Redesigning a minibinder against an endo-1,4-beta-xylanase

The target is a eukaryotic endo-1,4-beta-xylanase, an enzyme that cuts the plant polysaccharide xylan. Its binding site is built mostly from strands and loops, mixing aromatic side chains with charged ones.

Target sequence: MVGFTPVALAALAATGALAFPAGNATELEKRQTTPNSEGWHDGYYYSWWSDGGAQATYTNLEGGTYEISWGDGGNLVGGKGWNPGLNARAIHFEGVYQPNGNSYLAVYGWTRNPLVEYYIVENFGTYDPSSGATDLGTVECDGSIYRLGKTTRVNAPSIDGTQTFDQYWSVRQDKRTSGTVQTGCHFDAWARAGLNVNGDHYYQIVATEGYFSSGYARITVADVG

Starting binder, 63 residues: QFSEEEREKLREMLEFFRRLNNGGDDDLDEEMEELMEELLEESDDGISLEQAIWLFVRRFRFR

The two are predicted to dock like this:
Amino acid sequence: MVGFTPVALAALAATGALAFPAGNATELEKRQTTPNSEGWHDGYYYSWWSDGGAQATYTNLEGGTYEISWGDGGNLVGGKGWNPGLNARAIHFEGVYQPNGNSYLAVYGWTRNPLVEYYIVENFGTYDPSSGATDLGTVECDGSIYRLGKTTRVNAPSIDGTQTFDQYWSVRQDKRTSGTVQTGCHFDAWARAGLNVNGDHYYQIVATEGYFSSGYARITVADVG
Amino acid sequence: QFSEEEREKLREMLEFFRRLNNGGDDDLDEEMEELMEELLEESDDGISLEQAIWLFVRRFRFR
């Protein structure tokens, strides 16, 4: 165990960290957003990102389980899964998903060469993102119809800095909080629609995303293939 | 049309993204203002608050 020496910050900490004038516990709790990170936890890859606008917590739990609580005011994305992703993986997910406003529960990932951000949306809050995307038709996967779409981000932040890249969408029309996703069904459908699915996978997670909304999620994932 | 409460939410979103830009690219600040103005005008055509937020966030967020 490595001890930290708090003495170096004692004078500053006594005035700044814990001495809020007339402040209350609610103000301190609202400032506790989990710092951005990614890595491995309990054999699963995780990614947690927020833009700092919302008070949001992300917690890695045992196995493939994670938990997110978020407030209004920003954008956050977090979840557990694998690195690298695969075009075809059988992903089981289950849990609690309680968004209030704009949110997705999705198999979410990235490829490089080409740089693509993709979403297989299993549940969403108020707005169905396929409605704002270029219509690429539908596919039937895992017992439901999904609407396929594409959007393009121009000079936008990505896993590789500022880039122009496509986002692929497959949005389940019968929302669910548990089930198995055969990702190959969606990647094959995107390919049939003319999209390039031959990129080099980075991470592939079952993520909860919130943007300028609030909510709670606790999700367990597993590869069941 | 957006209500005053909805307009305030959109303004808060815009100011948050401008703080993230933090005096950086003036062209980016201009693009954000232009899109916000367009979204506010489109509220007369029935665009919802959630759709407007989606369009803005899709354009300007990191992910």

The binder meets the site with its first helix, third helix and C-terminal tail. Each variant is made from, and compared with, the best design so far, called the incumbent. All structures and outcomes are computed, and none has been confirmed by experiment.

1. The binder's tail residue Arg61 forms salt bridges with the target's Glu117 and Glu209 and hydrogen bonds with Asn75, Tyr119 and Arg153. Does R61K give the target a stronger partner? Result: No, a far weaker one is predicted. The variant finds no reliable placement. Lysine keeps the charge but probably cannot reach as many partners as arginine's broad guanidinium group.

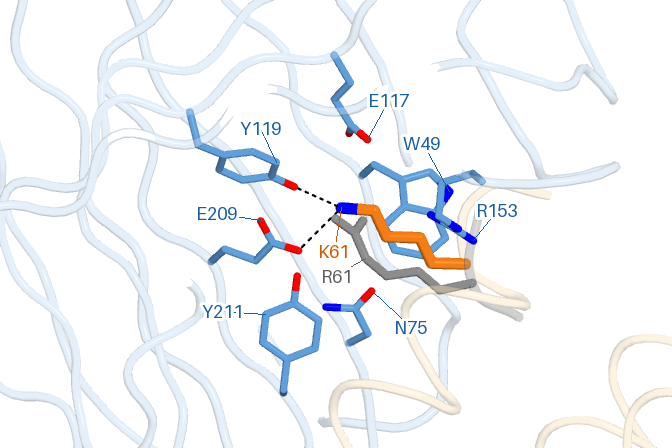
R61K near the target's Glu117 and Glu209, with the old side chain gray, the new one orange and target residues blue. In every panel, a dashed line is a polar contact in that particular model; some don't hold up in repeat predictions, and the text doesn't count them.

2. Would R61S, at the same arginine beside the target's glutamates, count as affinity maturation? Result: No, predicted affinity erodes sharply. The binding mode is again uncertain. Serine is short and uncharged, so it presumably leaves that polar network unserved.

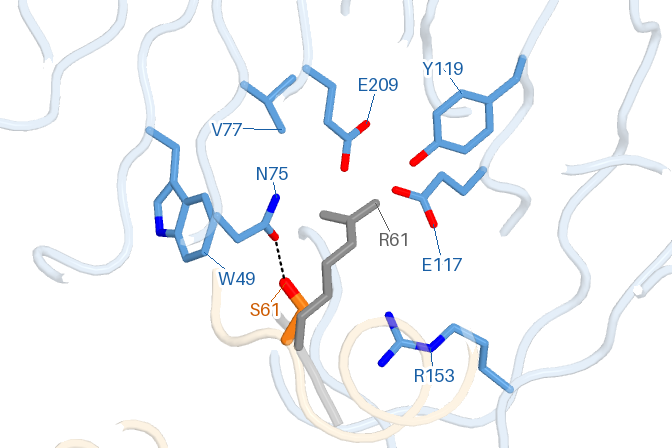
R61S with the target's Asn75, Glu117, Tyr119 and Glu209.

3. The binder's Gln51, in the third helix, rests against the target's Tyr127. Is binding worse or better with Q51N? Result: Far worse, as modelled, with no dependable arrangement of the complex. Asparagine is one carbon shorter and may fall short of the ring, though that hardly explains so large a drop.

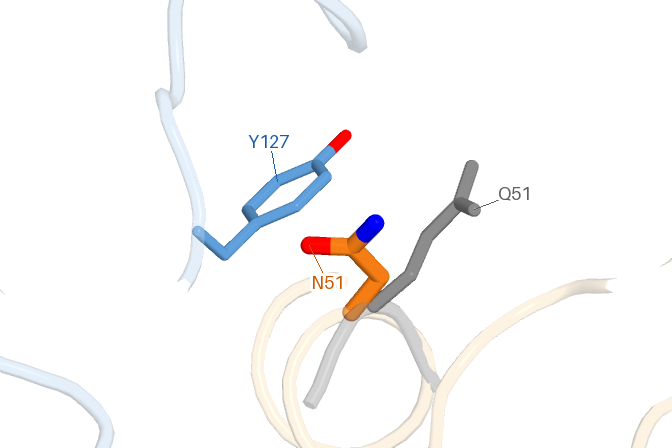
Q51N, overlaid on the earlier design's pose, beside the target's Tyr127.

4. In the binder's first helix, Phe16 lies against the target's Asp51, Gly52 and Gly53. Does F16H make a stronger partner? Result: Yes, a stronger one is predicted, and it becomes the incumbent. His16 hydrogen-bonds to the target's Asp51 and packs against it and Phe212. A ring that can donate a hydrogen bond probably suits this acidic neighbor better.

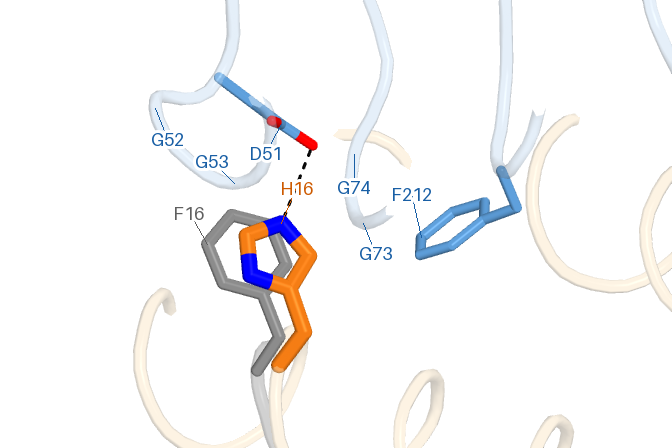
F16H with the target's Asp51, Gly52, Gly53 and Phe212.

5. The binder's tail residue Phe62 now only grazes the target's Trp49 and Pro157. Would F62N mature affinity? Result: Yes, predicted affinity rises, and the change is kept. Asn62 brushes the same residues just as lightly, so the contacts do not explain the gain. A polar side chain may simply suit a position with so little packing.

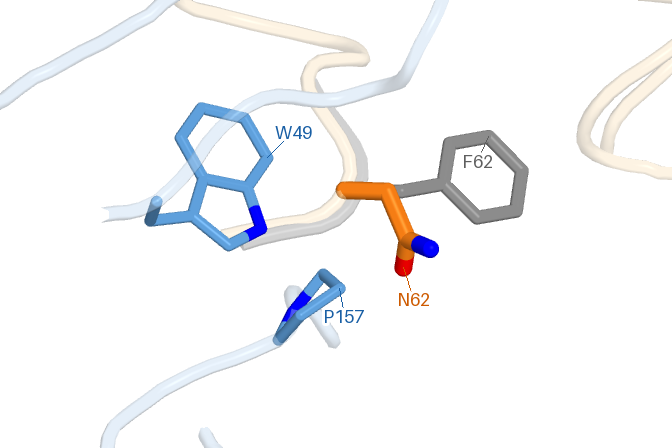
F62N near the target's Trp49 and Pro157.

6. The binder's Gln51 touches the target's Tyr127, while its Arg61 pairs with Glu117 and Glu209. Is binding worse or better with Q51S plus R61K? Result: Far worse, by prediction. Ser51 still meets Tyr127, and Lys61 keeps the bridge to Glu209 but lacks the links to Glu117, Asn75 and Tyr119. This fits the earlier lysine variant, although serine may contribute too.

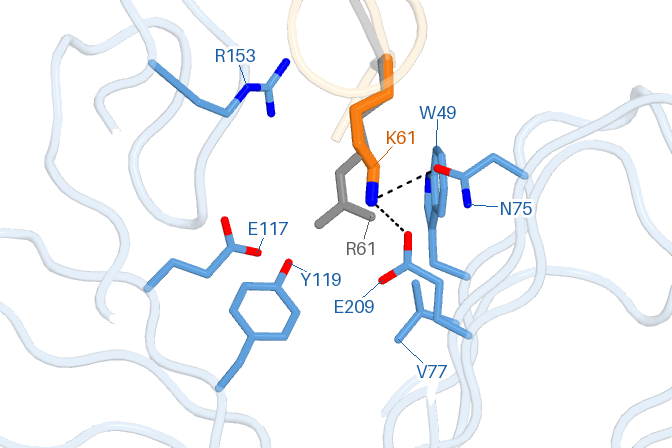
R61K with the target's Asn75, Glu117, Tyr119 and Glu209.

7. The binder's Asn62 skims the target's Trp49 and Pro157, and its Arg63 packs against Trp49 and hydrogen-bonds to Tyr203 and Arg153. Do N62D and R63N make a stronger partner? Result: No, a much weaker one is expected. Asp62 remains peripheral, and Asn63 loses the Tyr203 bond. Together they make the tail more negative, which probably sits poorly near the target's glutamates.

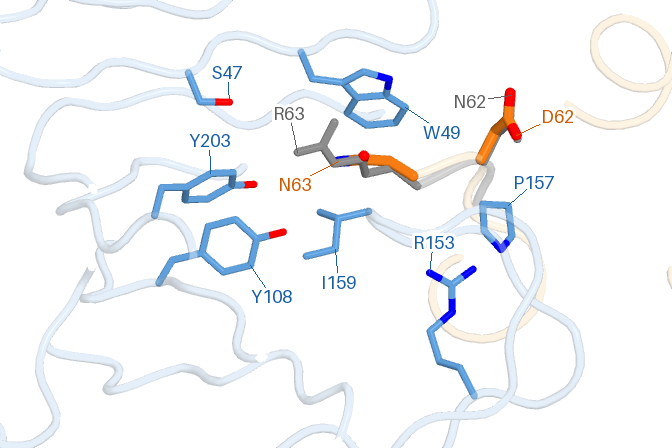
N62D and R63N with the target's Trp49, Pro157 and Tyr203.

8. In the third helix, the binder's Arg58 leans on the target's Thr151, while its Arg63 reaches Trp49 and Tyr203. Would R58W with R63Y mature affinity? Result: No, predicted affinity falls. Trp58 packs against the target's Tyr104, Tyr119, Gln167 and Trp169, and Tyr63 adds Val77 and Tyr108. However, the binder's Trp54 loses its hydrogen bond to Tyr104, so the added bulk may disturb an existing fit.

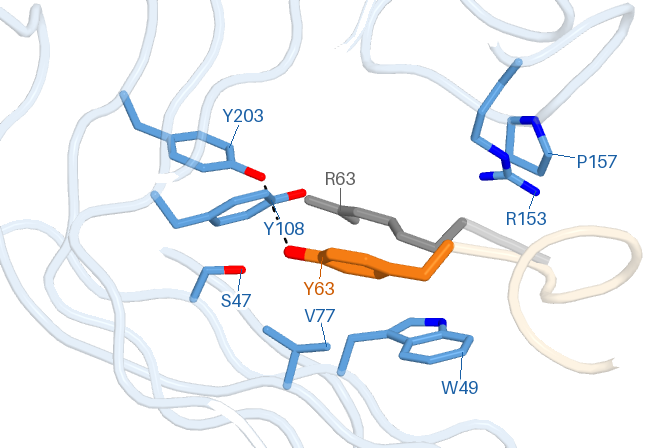
R63Y with the target's Trp49, Val77, Tyr108 and Tyr203.

9. The binder's third-helix residues Glu50 and Gln51 touch the target's Asn102 and Tyr127, respectively. Is binding worse or better with E50S and Q51E? Result: Better, as computed, and both changes carry forward. Ser50 hydrogen-bonds to Thr126 and, through its backbone, to Asn102, while Glu51 hydrogen-bonds to Tyr127. A compact hydroxyl and an acceptor of glutamine's length plausibly suit this polar patch, but their contributions cannot be separated.

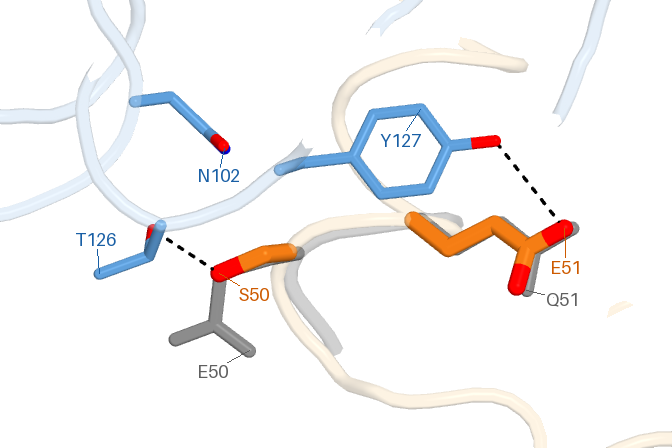
E50S and Q51E with the target's Asn102, Thr126 and Tyr127.

10. The binder's Glu42, in the second helix, has no lasting target contact, while its Arg58 meets the target's Thr151, Thr152 and Arg153. Do E42A and R58N make a stronger partner? Result: Yes, a stronger one is predicted, and it takes over as incumbent. Ala42 stays off the interface, and Asn58 hydrogen-bonds to Gln167 while keeping the backbone bond to Arg153. The tail also rearranges: the binder's Arg61 releases Glu209, and its Arg63 now bridges both target glutamates. A small neutral amide may sit more easily near the positive Arg153, though either change could be responsible.

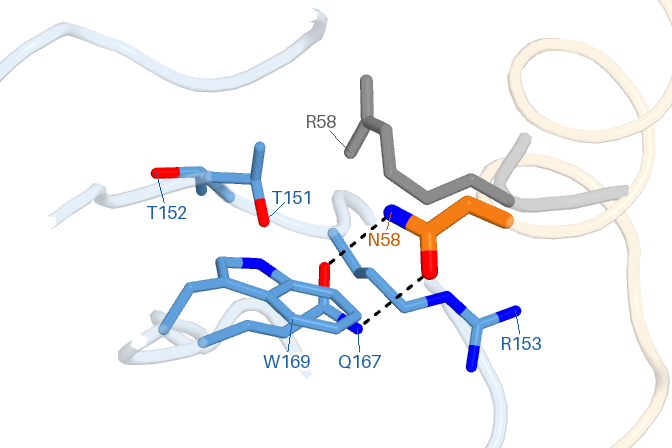
R58N with the target's Thr151, Arg153 and Gln167.

11. The binder's Glu51 packs against the target's Tyr127, and its Arg63 binds Tyr108, Glu117 and Glu209. Would E51L with R63K mature affinity? Result: No, modelled affinity declines. Leu51 still touches Tyr127, and Lys63 packs against Trp49, Val77 and Tyr108 but forms neither salt bridge. The binder's Ser50 also loses its bonds to Asn102. Lost polar contacts at either end could account for the decline.

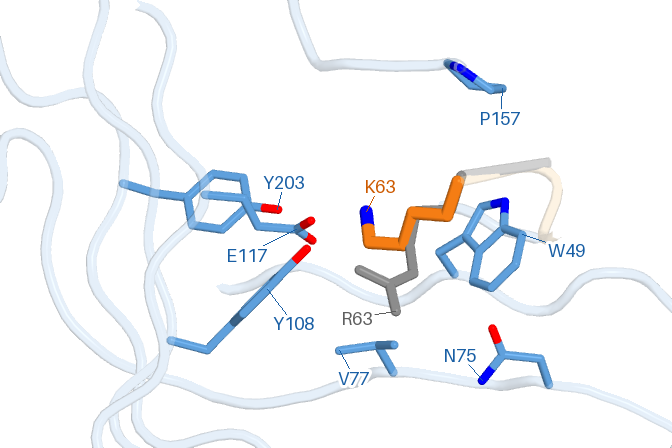
R63K with the target's Trp49, Val77, Tyr108 and Glu117.

12. The binder's Met13, in the first helix, sits against the target's Phe212, and its Glu51 against Tyr127. Is binding worse or better with M13F and E51S? Result: Much worse, by prediction, and the binder's position cannot be trusted. A rigid ring may crowd Phe212, or serine may be too short to serve Tyr127 well.

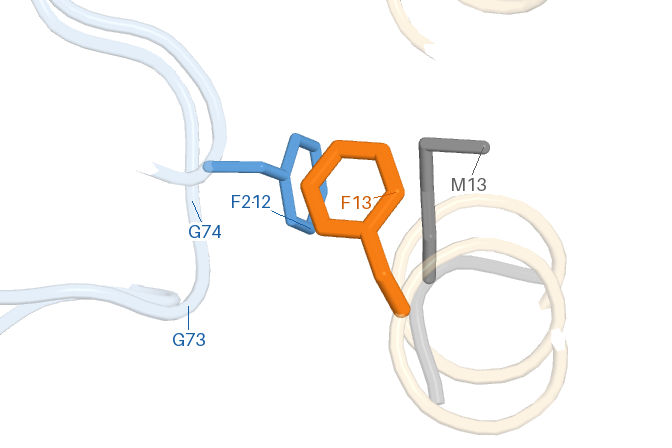
M13F, overlaid on the earlier design's pose, near the target's Gly73, Gly74 and Phe212.

13. The binder's His16 hydrogen-bonds to the target's Asp51. Its Trp54, in the third helix, bonds to Tyr104 and nestles among Tyr127, Pro129, Gly132 and Tyr211. Do H16Y and W54I make a stronger partner? Result: No, a far weaker one is predicted, without a convincing placement. Isoleucine lacks tryptophan's broad ring and hydrogen-bond donor, a likely cost, though the longer tyrosine may also fit badly.

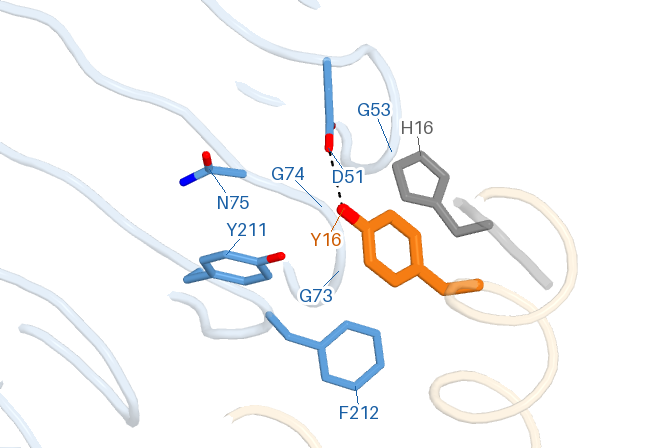
H16Y with the target's Asp51, Gly53 and Phe212.

14. The binder's Glu51 contacts the target's Tyr127, and the backbone of its third-helix Arg59 bonds to Arg153. Would E51D with R59M mature affinity? Result: No, computed affinity drops steeply, and no reliable pose emerges. Aspartate repeats the shortening tried with asparagine, so reach may matter, but an effect of methionine cannot be excluded.

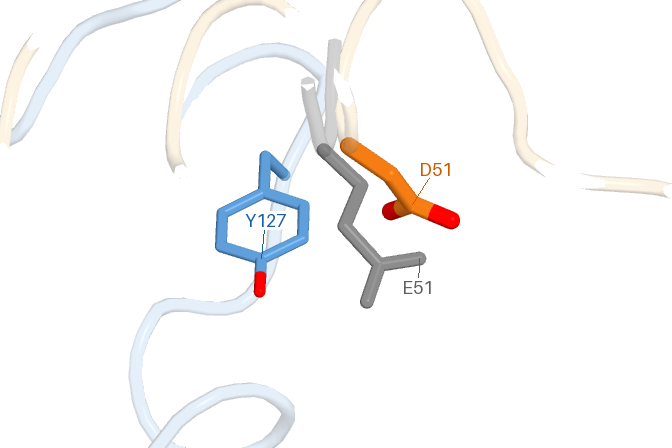
E51D beside the target's Tyr127.

15. The binder's Arg61 bridges to the target's Glu117 and touches Arg153, while its Asn62 rests on Trp49. Is binding worse or better with R61H and N62S? Result: Far worse, as modelled. His61 meets the target's Trp49, Asp51 and Asn75, and Ser62 hydrogen-bonds to Arg153, but position 61 no longer pairs with Glu117. The new contacts apparently cannot make up for that, consistent with the other replacements of Arg61.

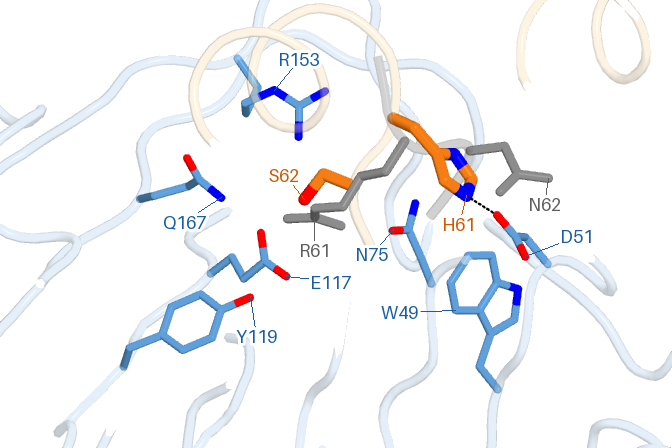
R61H and N62S with the target's Trp49, Asp51, Glu117 and Arg153.

16. The binder's Met13 packs against the target's Phe212, and its Arg63 pairs with Glu117 and Glu209. Do M13W and R63M make a stronger partner? Result: No, a much weaker one is expected. Met63 keeps its packing against Trp49 and Val77 but cannot form salt bridges. Trp13 still touches Phe212, yet the binder's Lys9 loses its links to Asp72 and the Phe212 backbone. Both lost charge and added bulk may contribute.

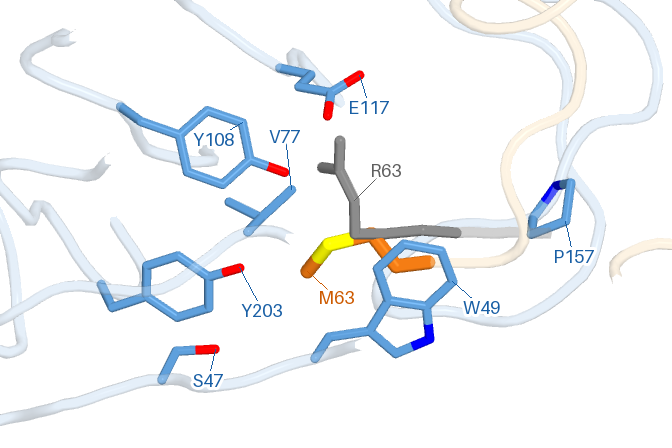
R63M with the target's Trp49, Val77, Tyr108 and Glu117.

The best design is the variant from trial 10, carrying F16H, E42A, E50S, Q51E, R58N and F62N. It is predicted to bind far better than the starting binder, and its interface is modelled with confidence.

Final sequence: QFSEEEREKLREMLEHFRRLNNGGDDDLDEEMEELMEELLEASDDGISLSEAIWLFVNRFRNR

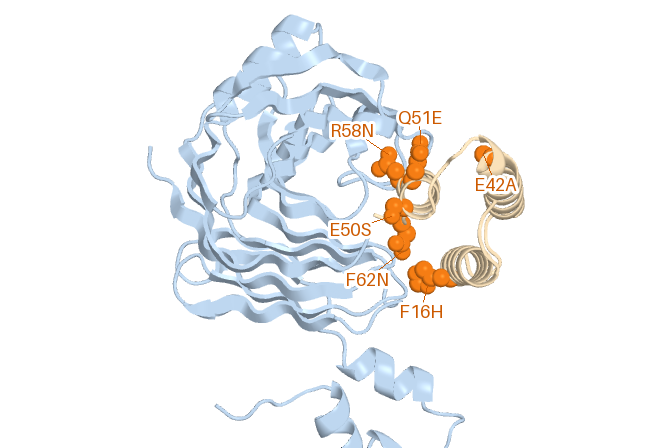
The final complex, with the target pale blue, the binder pale orange and side chains that differ from the start as orange spheres.

For this target, the predictions favor arginines at binder positions 61 and 63, facing the target's Glu117 and Glu209, with a small neutral amide at 62. Every variant replacing either arginine fares worse, even with lysine, although position 63 is never changed alone.

Along the third helix, the favored design has Trp54 in its largely aromatic pocket, with Ile53 and Val57 against the target's Tyr211 and Phe212. Compact hydrogen-bonding residues occupy binder positions 50 and 58, and position 51 seems to need the length of glutamate or glutamine beside the target's Tyr127. In the first helix, Lys9 pairs with the target's Asp72, Met13 and Phe17 cover Phe212, and histidine at 16 complements the target's Asp51.

The predictions argue against shortening binder residue 51 or removing the tail's positive charge. More tentatively, since the evidence comes from paired changes, they discourage large rings at 13 or 58 and the loss of Trp54.